# A nanobody against an Elusimicrobiota RNA-binding protein

The surface covered by this nanobody combined a largely hydrophobic helical patch with the edge of a neighbouring β-strand, bordered by charged side chains. It belonged to an RNA-binding protein from unclassified Elusimicrobiota, and the sequence used may be just one domain of that protein.

Target sequence: MAITPGSDVIEFLKKKLGLDEKIMVLPAVWEKVLGPLAAGAEITGIKSGQLLVDVVSSAHFQEITLRRREIINKINQHFGRERVVRDIKIRIKQTEA

Starting nanobody: QVQLVESGGGLVQPGGSLRLSCAASGSLFIIYANGWYRQAPGKQRELVAHINSGGITIYADSVKGRFTISRDNAKNTVYLQMNSLKPEDTAVYYCNEWLFLFNAENDLWIFKQLSWGQGTQVTVSS

Predicted structure:
Amino acid sequence: MAITPGSDVIEFLKKKLGLDEKIMVLPAVWEKVLGPLAAGAEITGIKSGQLLVDVVSSAHFQEITLRRREIINKINQHFGRERVVRDIKIRIKQTEA
Amino acid sequence: QVQLVESGGGLVQPGGSLRLSCAASGSLFIIYANGWYRQAPGKQRELVAHINSGGITIYADSVKGRFTISRDNAKNTVYLQMNSLKPEDTAVYYCNEWLFLFNAENDLWIFKQLSWGQGTQVTVSS
Repeated sequence: MAITPGSDVIEFLKKKLGLDEKIMVLPAVWEKVLGPLAAGAEITGIKSGQLLVDVVSSAHFQEITLRRREIINKINQHFGRERVVRDIKIRIKQTEA
Repeated sequence: QVQLVESGGGLVQPGGSLRLSCAASGSLFIIYANGWYRQAPGKQRELVAHINSGGITIYADSVKGRFTISRDNAKNTVYLQMNSLKPEDTAVYYCNEWLFLFNAENDLWIFKQLSWGQGTQVTVSS
């Protein structure tokens, strides 16, 4: 039995009122999933399921790239298997003087 | 424009309460989220609590049931009510704010993080 009318109504109201909770909680979910790595990896947006991330070093770039699938899965698992994030696009932050 | 300013820290007995405040930005049309973080000496910064403009909250496991985050939109102020304080809660507490801007032409959400606040010290000791 998978019928939960209240859950369907809640989801509809969130979309109708423009309250897309998935977007607003992404910074907190990012922190929880990445732990210490998040200090050098800042989310800057999302476009069509592609999470945009600036990193401070090539080491951060490499670590996130190696764990890309794991990170995406953990983020989406927070949203009950909804595919909020489909990919991560990483840019190394332009901070060299 | 608006700067994040934390206040309300101090010295408190174990089991006591404190209420932290953060003056947040006042955006007319932007969806936002706020967070409280803390950092004890020699430890990593950790998320304590999160609230967004839709009213959804997220808490660290270590503070669930003891801490409550809230926001007064009329005053653009974020609060962290800390009850049943323990020595382990001793840390500098920081506030931050995320603004979410949507560009419908590009289907693009832009996440803009305002500066961290200066932090406010909370010390739980007899």

Residues are numbered sequentially along each chain, without an antibody numbering scheme. At the start, the binder's CDR2 lay against the target's helical residues E21, M24, V25 and A28, while CDR3 spanned I23 and P27 and paired with the strand at T44 and I46.

All structures and binding outcomes here were computed, and none was measured in the lab. Each round made one or two swaps in the baseline, the best design up to that point.

## 1. I56T and L108P

I56 in the binder's CDR2 rested on target E21, and L108 in CDR3 grazed target I46, K47 and L52. With I56T and L108P, the complex was predicted to be more loosely bound, so neither was kept.

T56 lay against target V25 instead, and P108 against K47. Threonine offers less hydrophobic surface and proline restricts the backbone, but the two effects could not be separated.

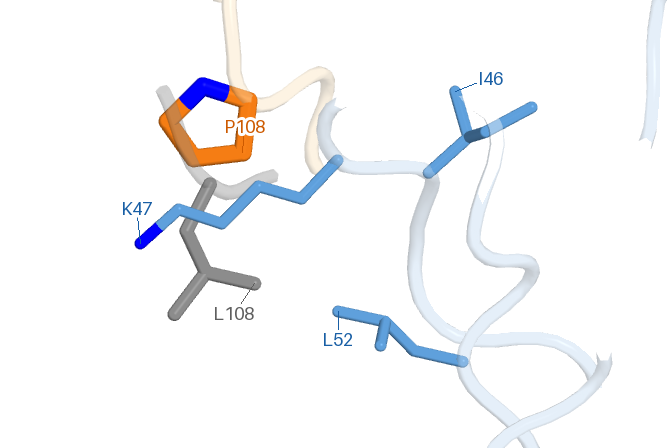
L108P near target I46, K47 and L52, with the old side chain in gray, the new one in orange and target residues in blue. Each close-up shows one of several predicted models, with close polar atoms joined by dashes; the text counts only contacts that most of the models share.

## 2. Q113R

Q113 in CDR3 made only slight contact with E42 on the target's strand. Making Q113R raised predicted binding, and this design became the baseline.

R113 formed a salt bridge with E42, and binder W98 also settled against that glutamate. A long, positive side chain probably suited an acidic partner that neutral glutamine had hardly engaged.

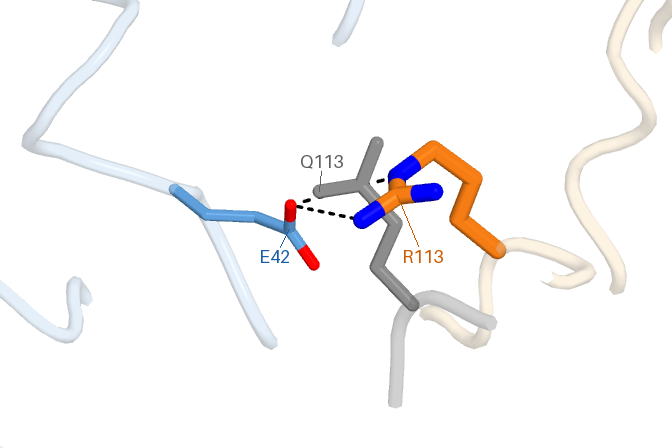
Q113R beside target E42.

## 3. F29L and H50R

F29 in CDR1 had no consistent target contact. H50 in CDR2 hydrogen-bonded to the backbone of target M24 and lay against V25 and A28. After F29L and H50R, the modelled binder held on far more loosely than the baseline, and both were dropped.

L29 brushed target I3, while R50 only skimmed A28 and lacked the hydrogen bond. Binder N52, I58 and F100 lost contacts with target M24, V25 and I23, respectively. A long, charged arginine plausibly fitted this hydrophobic patch poorly, though F29L may have contributed.

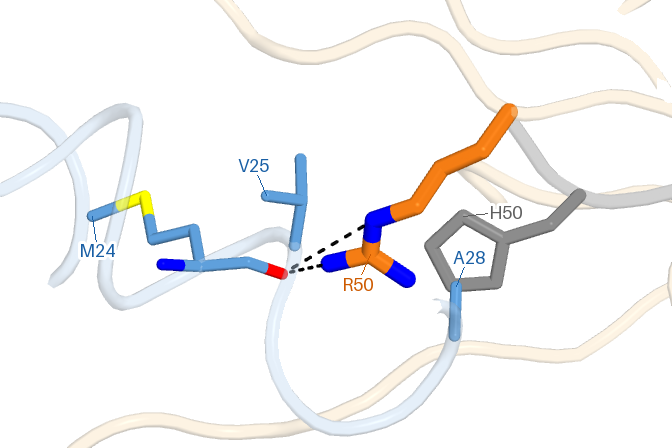
H50R with target M24, V25 and A28.

## 4. F102W

F102 in CDR3 leaned on target K16. With F102W, the complex seemed just as tightly bound in the prediction, and the baseline stood.

W102 leaned on the same lysine, so the larger ring apparently found nothing more to grip.

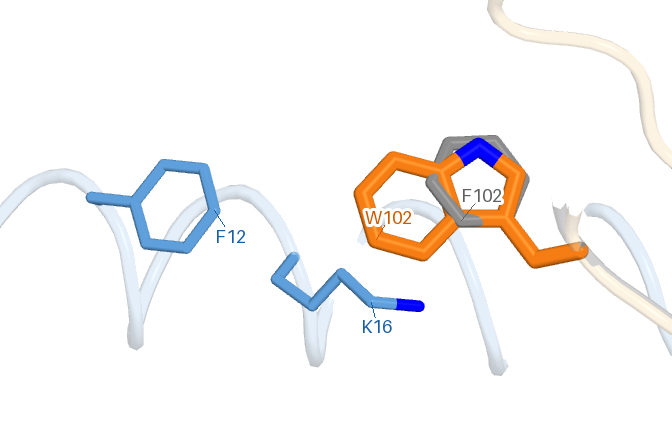
F102W near target F12 and K16.

## 5. F100Y and R113L

F100 in CDR3 covered target I23, M24 and P27, and binder R113 paired with target E42. Making F100Y and R113L lowered computed binding, and the pair was discarded.

Y100 gained a hydrogen bond to the M24 backbone and still covered M24 and P27, but not I23. L113 had no lasting contact, and binder W98 left E42. Losing the salt bridge was a likely cost, while tyrosine's own effect remained unclear.

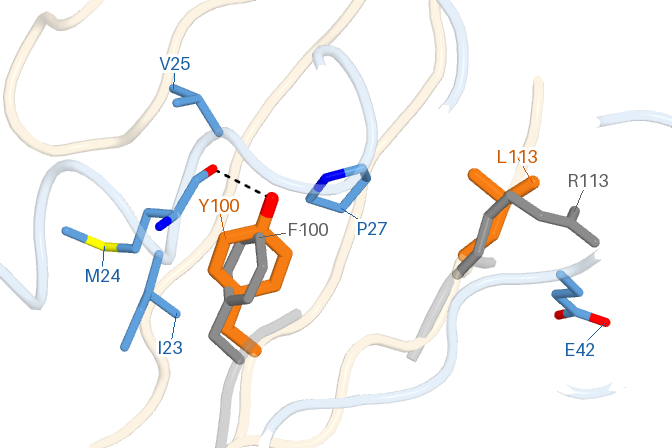
F100Y and R113L with target I23, M24, P27 and E42.

## 6. F100L and R113K

These swaps replaced the binder's ring over target I23, M24 and P27 and its arginine at target E42. After F100L and R113K, the predicted hold was far looser than the baseline's, so neither was retained.

L100 reached I23 and M24 but not P27, and K113 formed its salt bridge with target E31 instead. Binder H50 also lost its hydrogen bond to M24. Keeping hydrophobicity and charge was apparently not enough when the shapes changed.

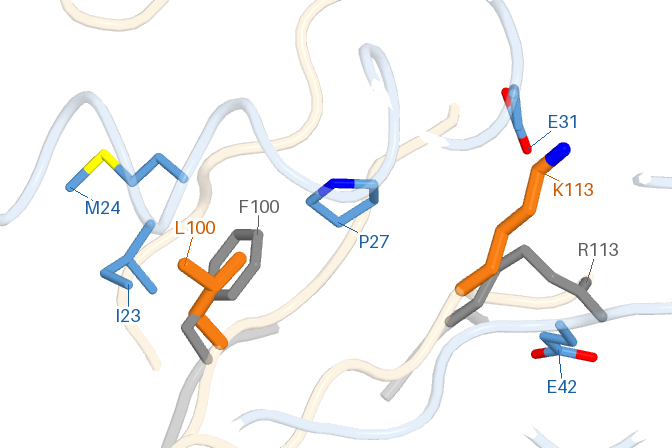
F100L and R113K with target I23, M24, P27, E31 and E42.

## 7. F102Y and L108W

Binder F102 rested on target K16, while L108 brushed target I46, K47 and L52. With F102Y and L108W, the modelled complex seemed about as tightly bound, and the baseline stayed.

Y102 only grazed target F12 and K16. W108 lay against K47, and binder D107 lost its hydrogen bond to target S48. Small gains and losses may have cancelled, or these contacts may have mattered little.

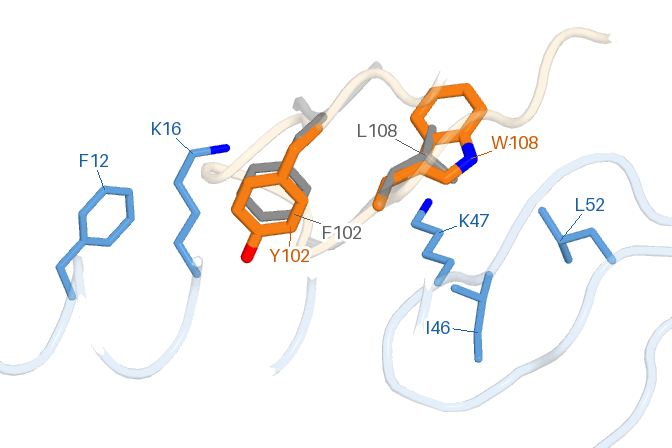
F102Y and L108W among target F12, K16, I46, K47 and L52.

## 8. S53I and F111L

S53 in CDR2 hardly touched target M24. F111 in CDR3 nestled against target I23, L26 and I43 through I46, with a backbone hydrogen bond to T44. When S53I and F111L were made, predicted binding stayed put, and neither was adopted.

I53 contacted target I10 and M24. L111 exchanged the ring's broad packing for contact with P27 but kept the bond to T44. Either the backbone pairing mattered more than the ring, or the new isoleucine offset a loss.

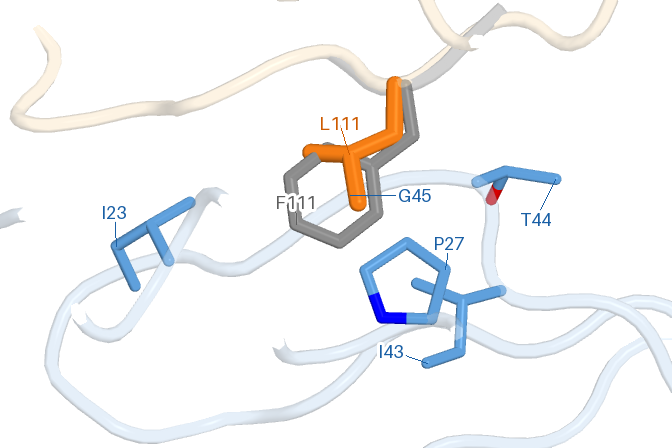
F111L with target I23, P27, I43, T44 and G45, the old binder laid onto the new pose.

## 9. L108D

Binder L108 sat loosely beside target I46, K47 and L52. After L108D, the computed hold was about as tight as the baseline's, and the leucine stayed.

D108 lay against K47 without forming a salt bridge, and binder D107 lost its hydrogen bond to target S48. An opposite charge nearby seemed to bring no net benefit.

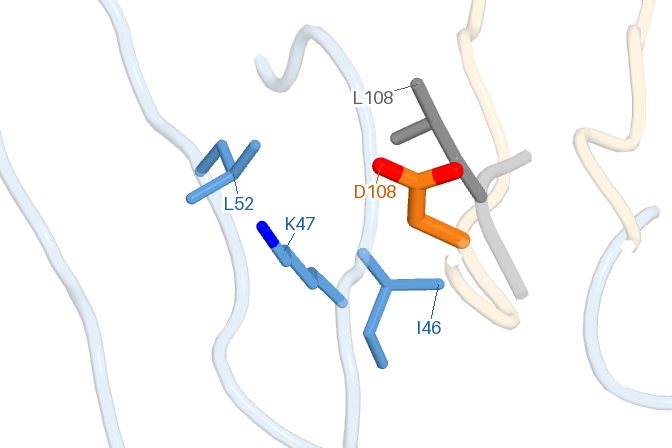
L108D beside target I46, K47 and L52.

## 10. I58M

I58 in CDR2 fitted against target V25, A28 and H78. With I58M, the complex was predicted to be more loosely bound, and the swap was dropped.

M58 kept A28 and reached V29, but left V25 and H78. A compact, branched side chain probably filled this spot better than flexible methionine.

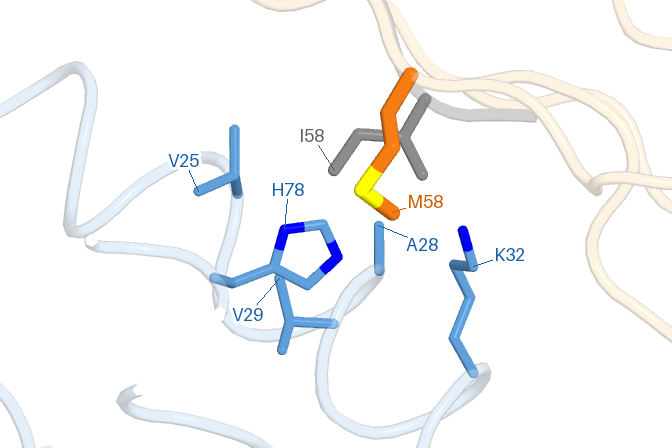
I58M among target V25, A28, V29 and H78.

## 11. S53E and L108G

Binder S53 skimmed target M24, and L108 skimmed target I46, K47 and L52. Making S53E and L108G left predicted binding about level, so the baseline remained.

E53 and G108 also made only glancing contacts. Binder N52 and N106 picked up target V25 and K47, respectively, while D107 lost its hydrogen bond to target S48. That position 108 could lose its side chain altogether suggested it contributed little.

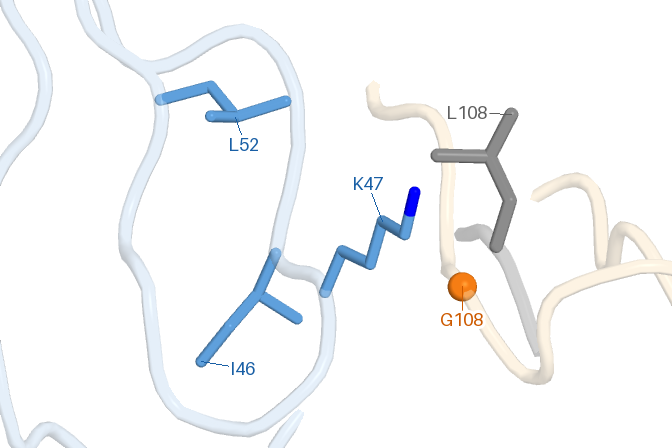
L108G beside target I46, K47 and L52.

## 12. N52M

N52 in CDR2 rested on target M24. After N52M, the modelled binder held on more loosely than the baseline, and the asparagine was kept.

M52 touched both M24 and V25, but binder H50 lost its contact with V25 and its hydrogen bond to the M24 backbone. The longer side chain may have gained its contact by displacing a more useful neighbour.

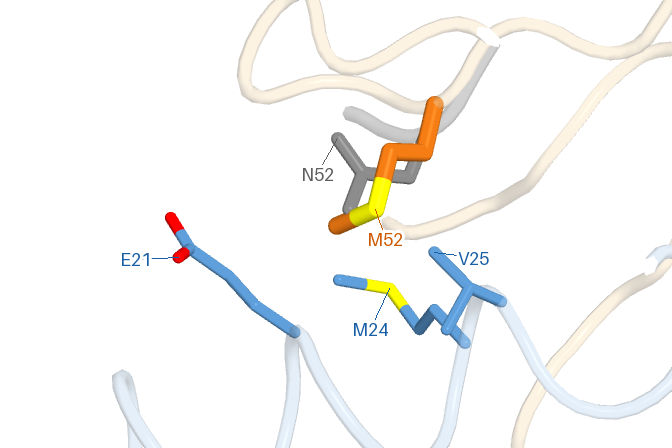
N52M with target E21, M24 and V25.

## 13. F100L

Binder F100 spanned target I23, M24 and P27. With F100L alone, the predicted complex seemed more loosely bound, and the baseline was unchanged.

L100 retained only M24, and binder H50 again lost its hydrogen bond. New bonds from binder Y37 and R113 to target E31 did not compensate. Leucine probably lacked the breadth to cover the patch. The drop was smaller than in round 6, suggesting that R113K had added a cost there.

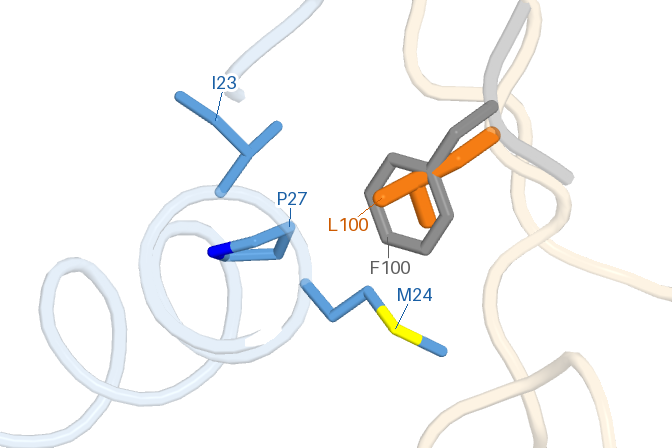
F100L over target I23, M24 and P27.

## 14. I31T and F102H

I31 in CDR1 contacted target D20 and M24, and binder F102 lay on target K16. Making I31T and F102H raised computed binding, and both entered the baseline.

T31 kept M24 but left D20, H102 only brushed K16, and binder N52 gained target V25. Smaller, more polar residues may have suited this charged rim, but the contacts did not clearly explain the gain, and neither swap could be credited alone.

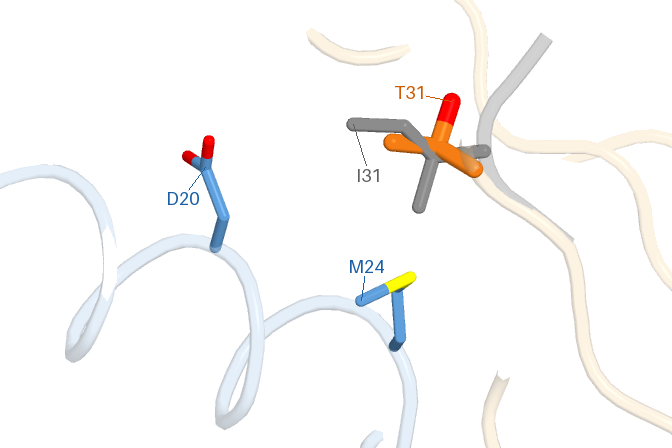
I31T beside target D20 and M24.

## 15. I110H

I110 in CDR3 lightly touched target T44 and G45. After I110H, the predicted hold was about as tight as the baseline's, and the swap was not taken up.

H110 touched the same residues just as lightly, probably because this side chain pointed mostly away from the target. Binder I58, F100 and D107 lost contacts with target H78, I23 and S48, respectively, at no apparent cost.

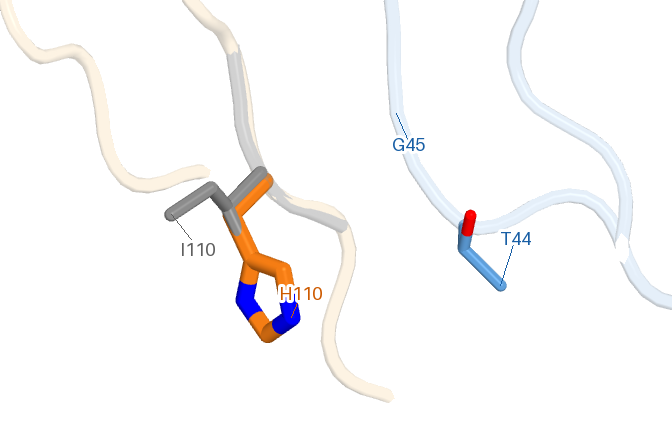
I110H next to target T44 and G45.

## 16. I58V and I110H

Binder I58 now contacted target V25, A28, K32 and H78, while I110 grazed target T44 and G45. With I58V and I110H, the modelled complex seemed just as tightly bound, and the baseline stood.

H110 behaved as before. V58 gave up K32 but, unlike methionine, kept V25 and H78, supporting the idea that a compact, branched shape suited this spot.

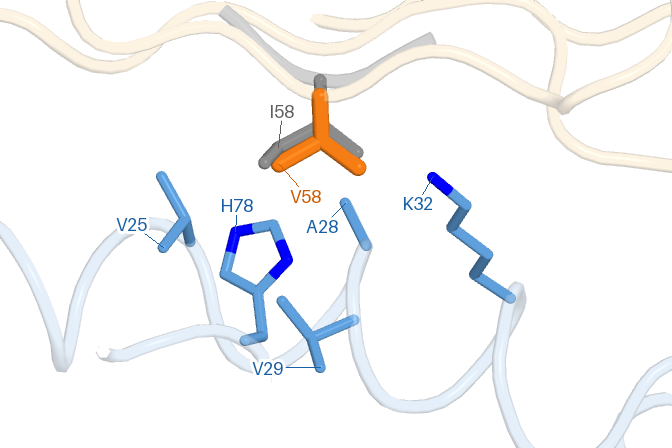
I58V among target V25, A28, K32 and H78.

## 17. F100V

The ring of binder F100 lay across target I23, M24 and P27. Making F100V lowered predicted binding, and the phenylalanine stayed.

V100 scarcely reached M24, and binder T31 and H50 lost their contact and hydrogen bond, respectively, with that residue. Binder Y37 and R113 bonded to target E31, as with leucine. Shrinking this side chain seemed to unsettle the surrounding interface.

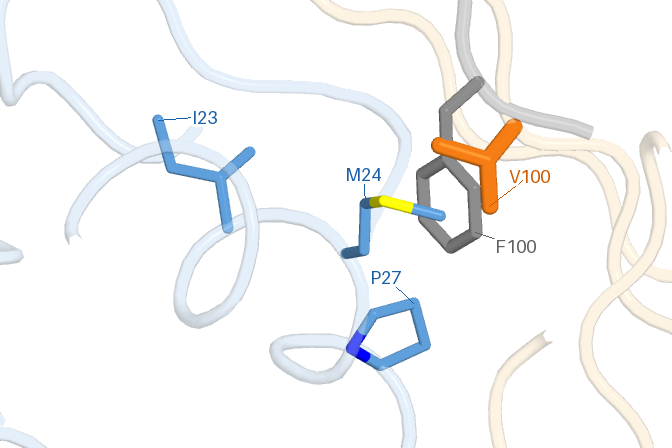
F100V over target I23, M24 and P27.

## 18. A104R

A104 in CDR3 had no consistent contact with the target. After A104R, the computed hold was about as tight as the baseline's, so the alanine remained.

R104 formed a salt bridge with target D20 but also approached the positive K16, and a few contacts elsewhere lapsed. Attraction and repulsion may have cancelled.

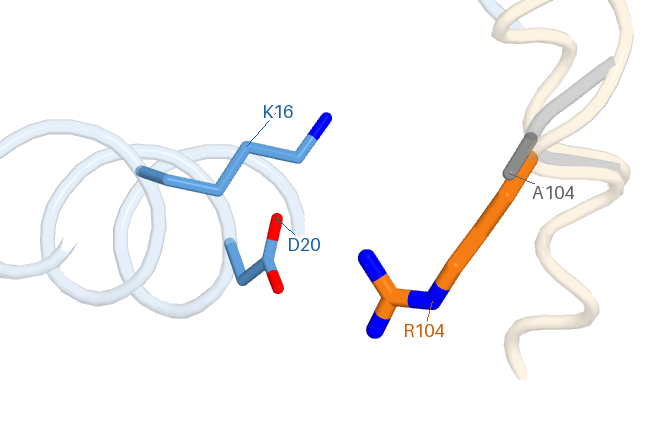
A104R near target K16 and D20.

## What this target wants from a binder

The best design came from round 14. It carried I31T, F102H and Q113R and was predicted to bind better than the start, with a confidently modelled interface.

Final nanobody: QVQLVESGGGLVQPGGSLRLSCAASGSLFITYANGWYRQAPGKQRELVAHINSGGITIYADSVKGRFTISRDNAKNTVYLQMNSLKPEDTAVYYCNEWLFLHNAENDLWIFKRLSWGQGTQVTVSS

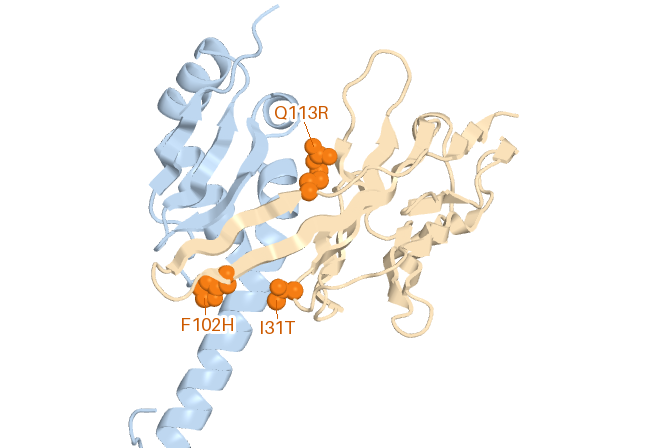
The final complex, with the target in pale blue, the binder in pale orange and side chains that differ from the start as orange spheres.

On the target's helical patch, from I23 to A28, the predictions favored a broad ring at binder position 100, where phenylalanine beat leucine and valine, and a compact, branched isoleucine or valine at 58. They also favored keeping H50 and N52, since every design that lost the hydrogen bond from H50 to the target's M24 backbone fared worse.

Along the strand, the favored design paired the backbones of binder W109 and F111 with target I46 and T44, and set arginine at 113 against target E42. Threonine at 31 and histidine at 102 were favored as a pair, while positions 53, 104, 108 and 110 offered no predicted gain with the residues tried.

The predictions argued against a small side chain at 100, methionine at 52 or 58 and, less certainly, arginine at 50 or replacing the arginine at 113. They gave no reward for extra bulk at the rim or for a salt bridge placed beside a like charge.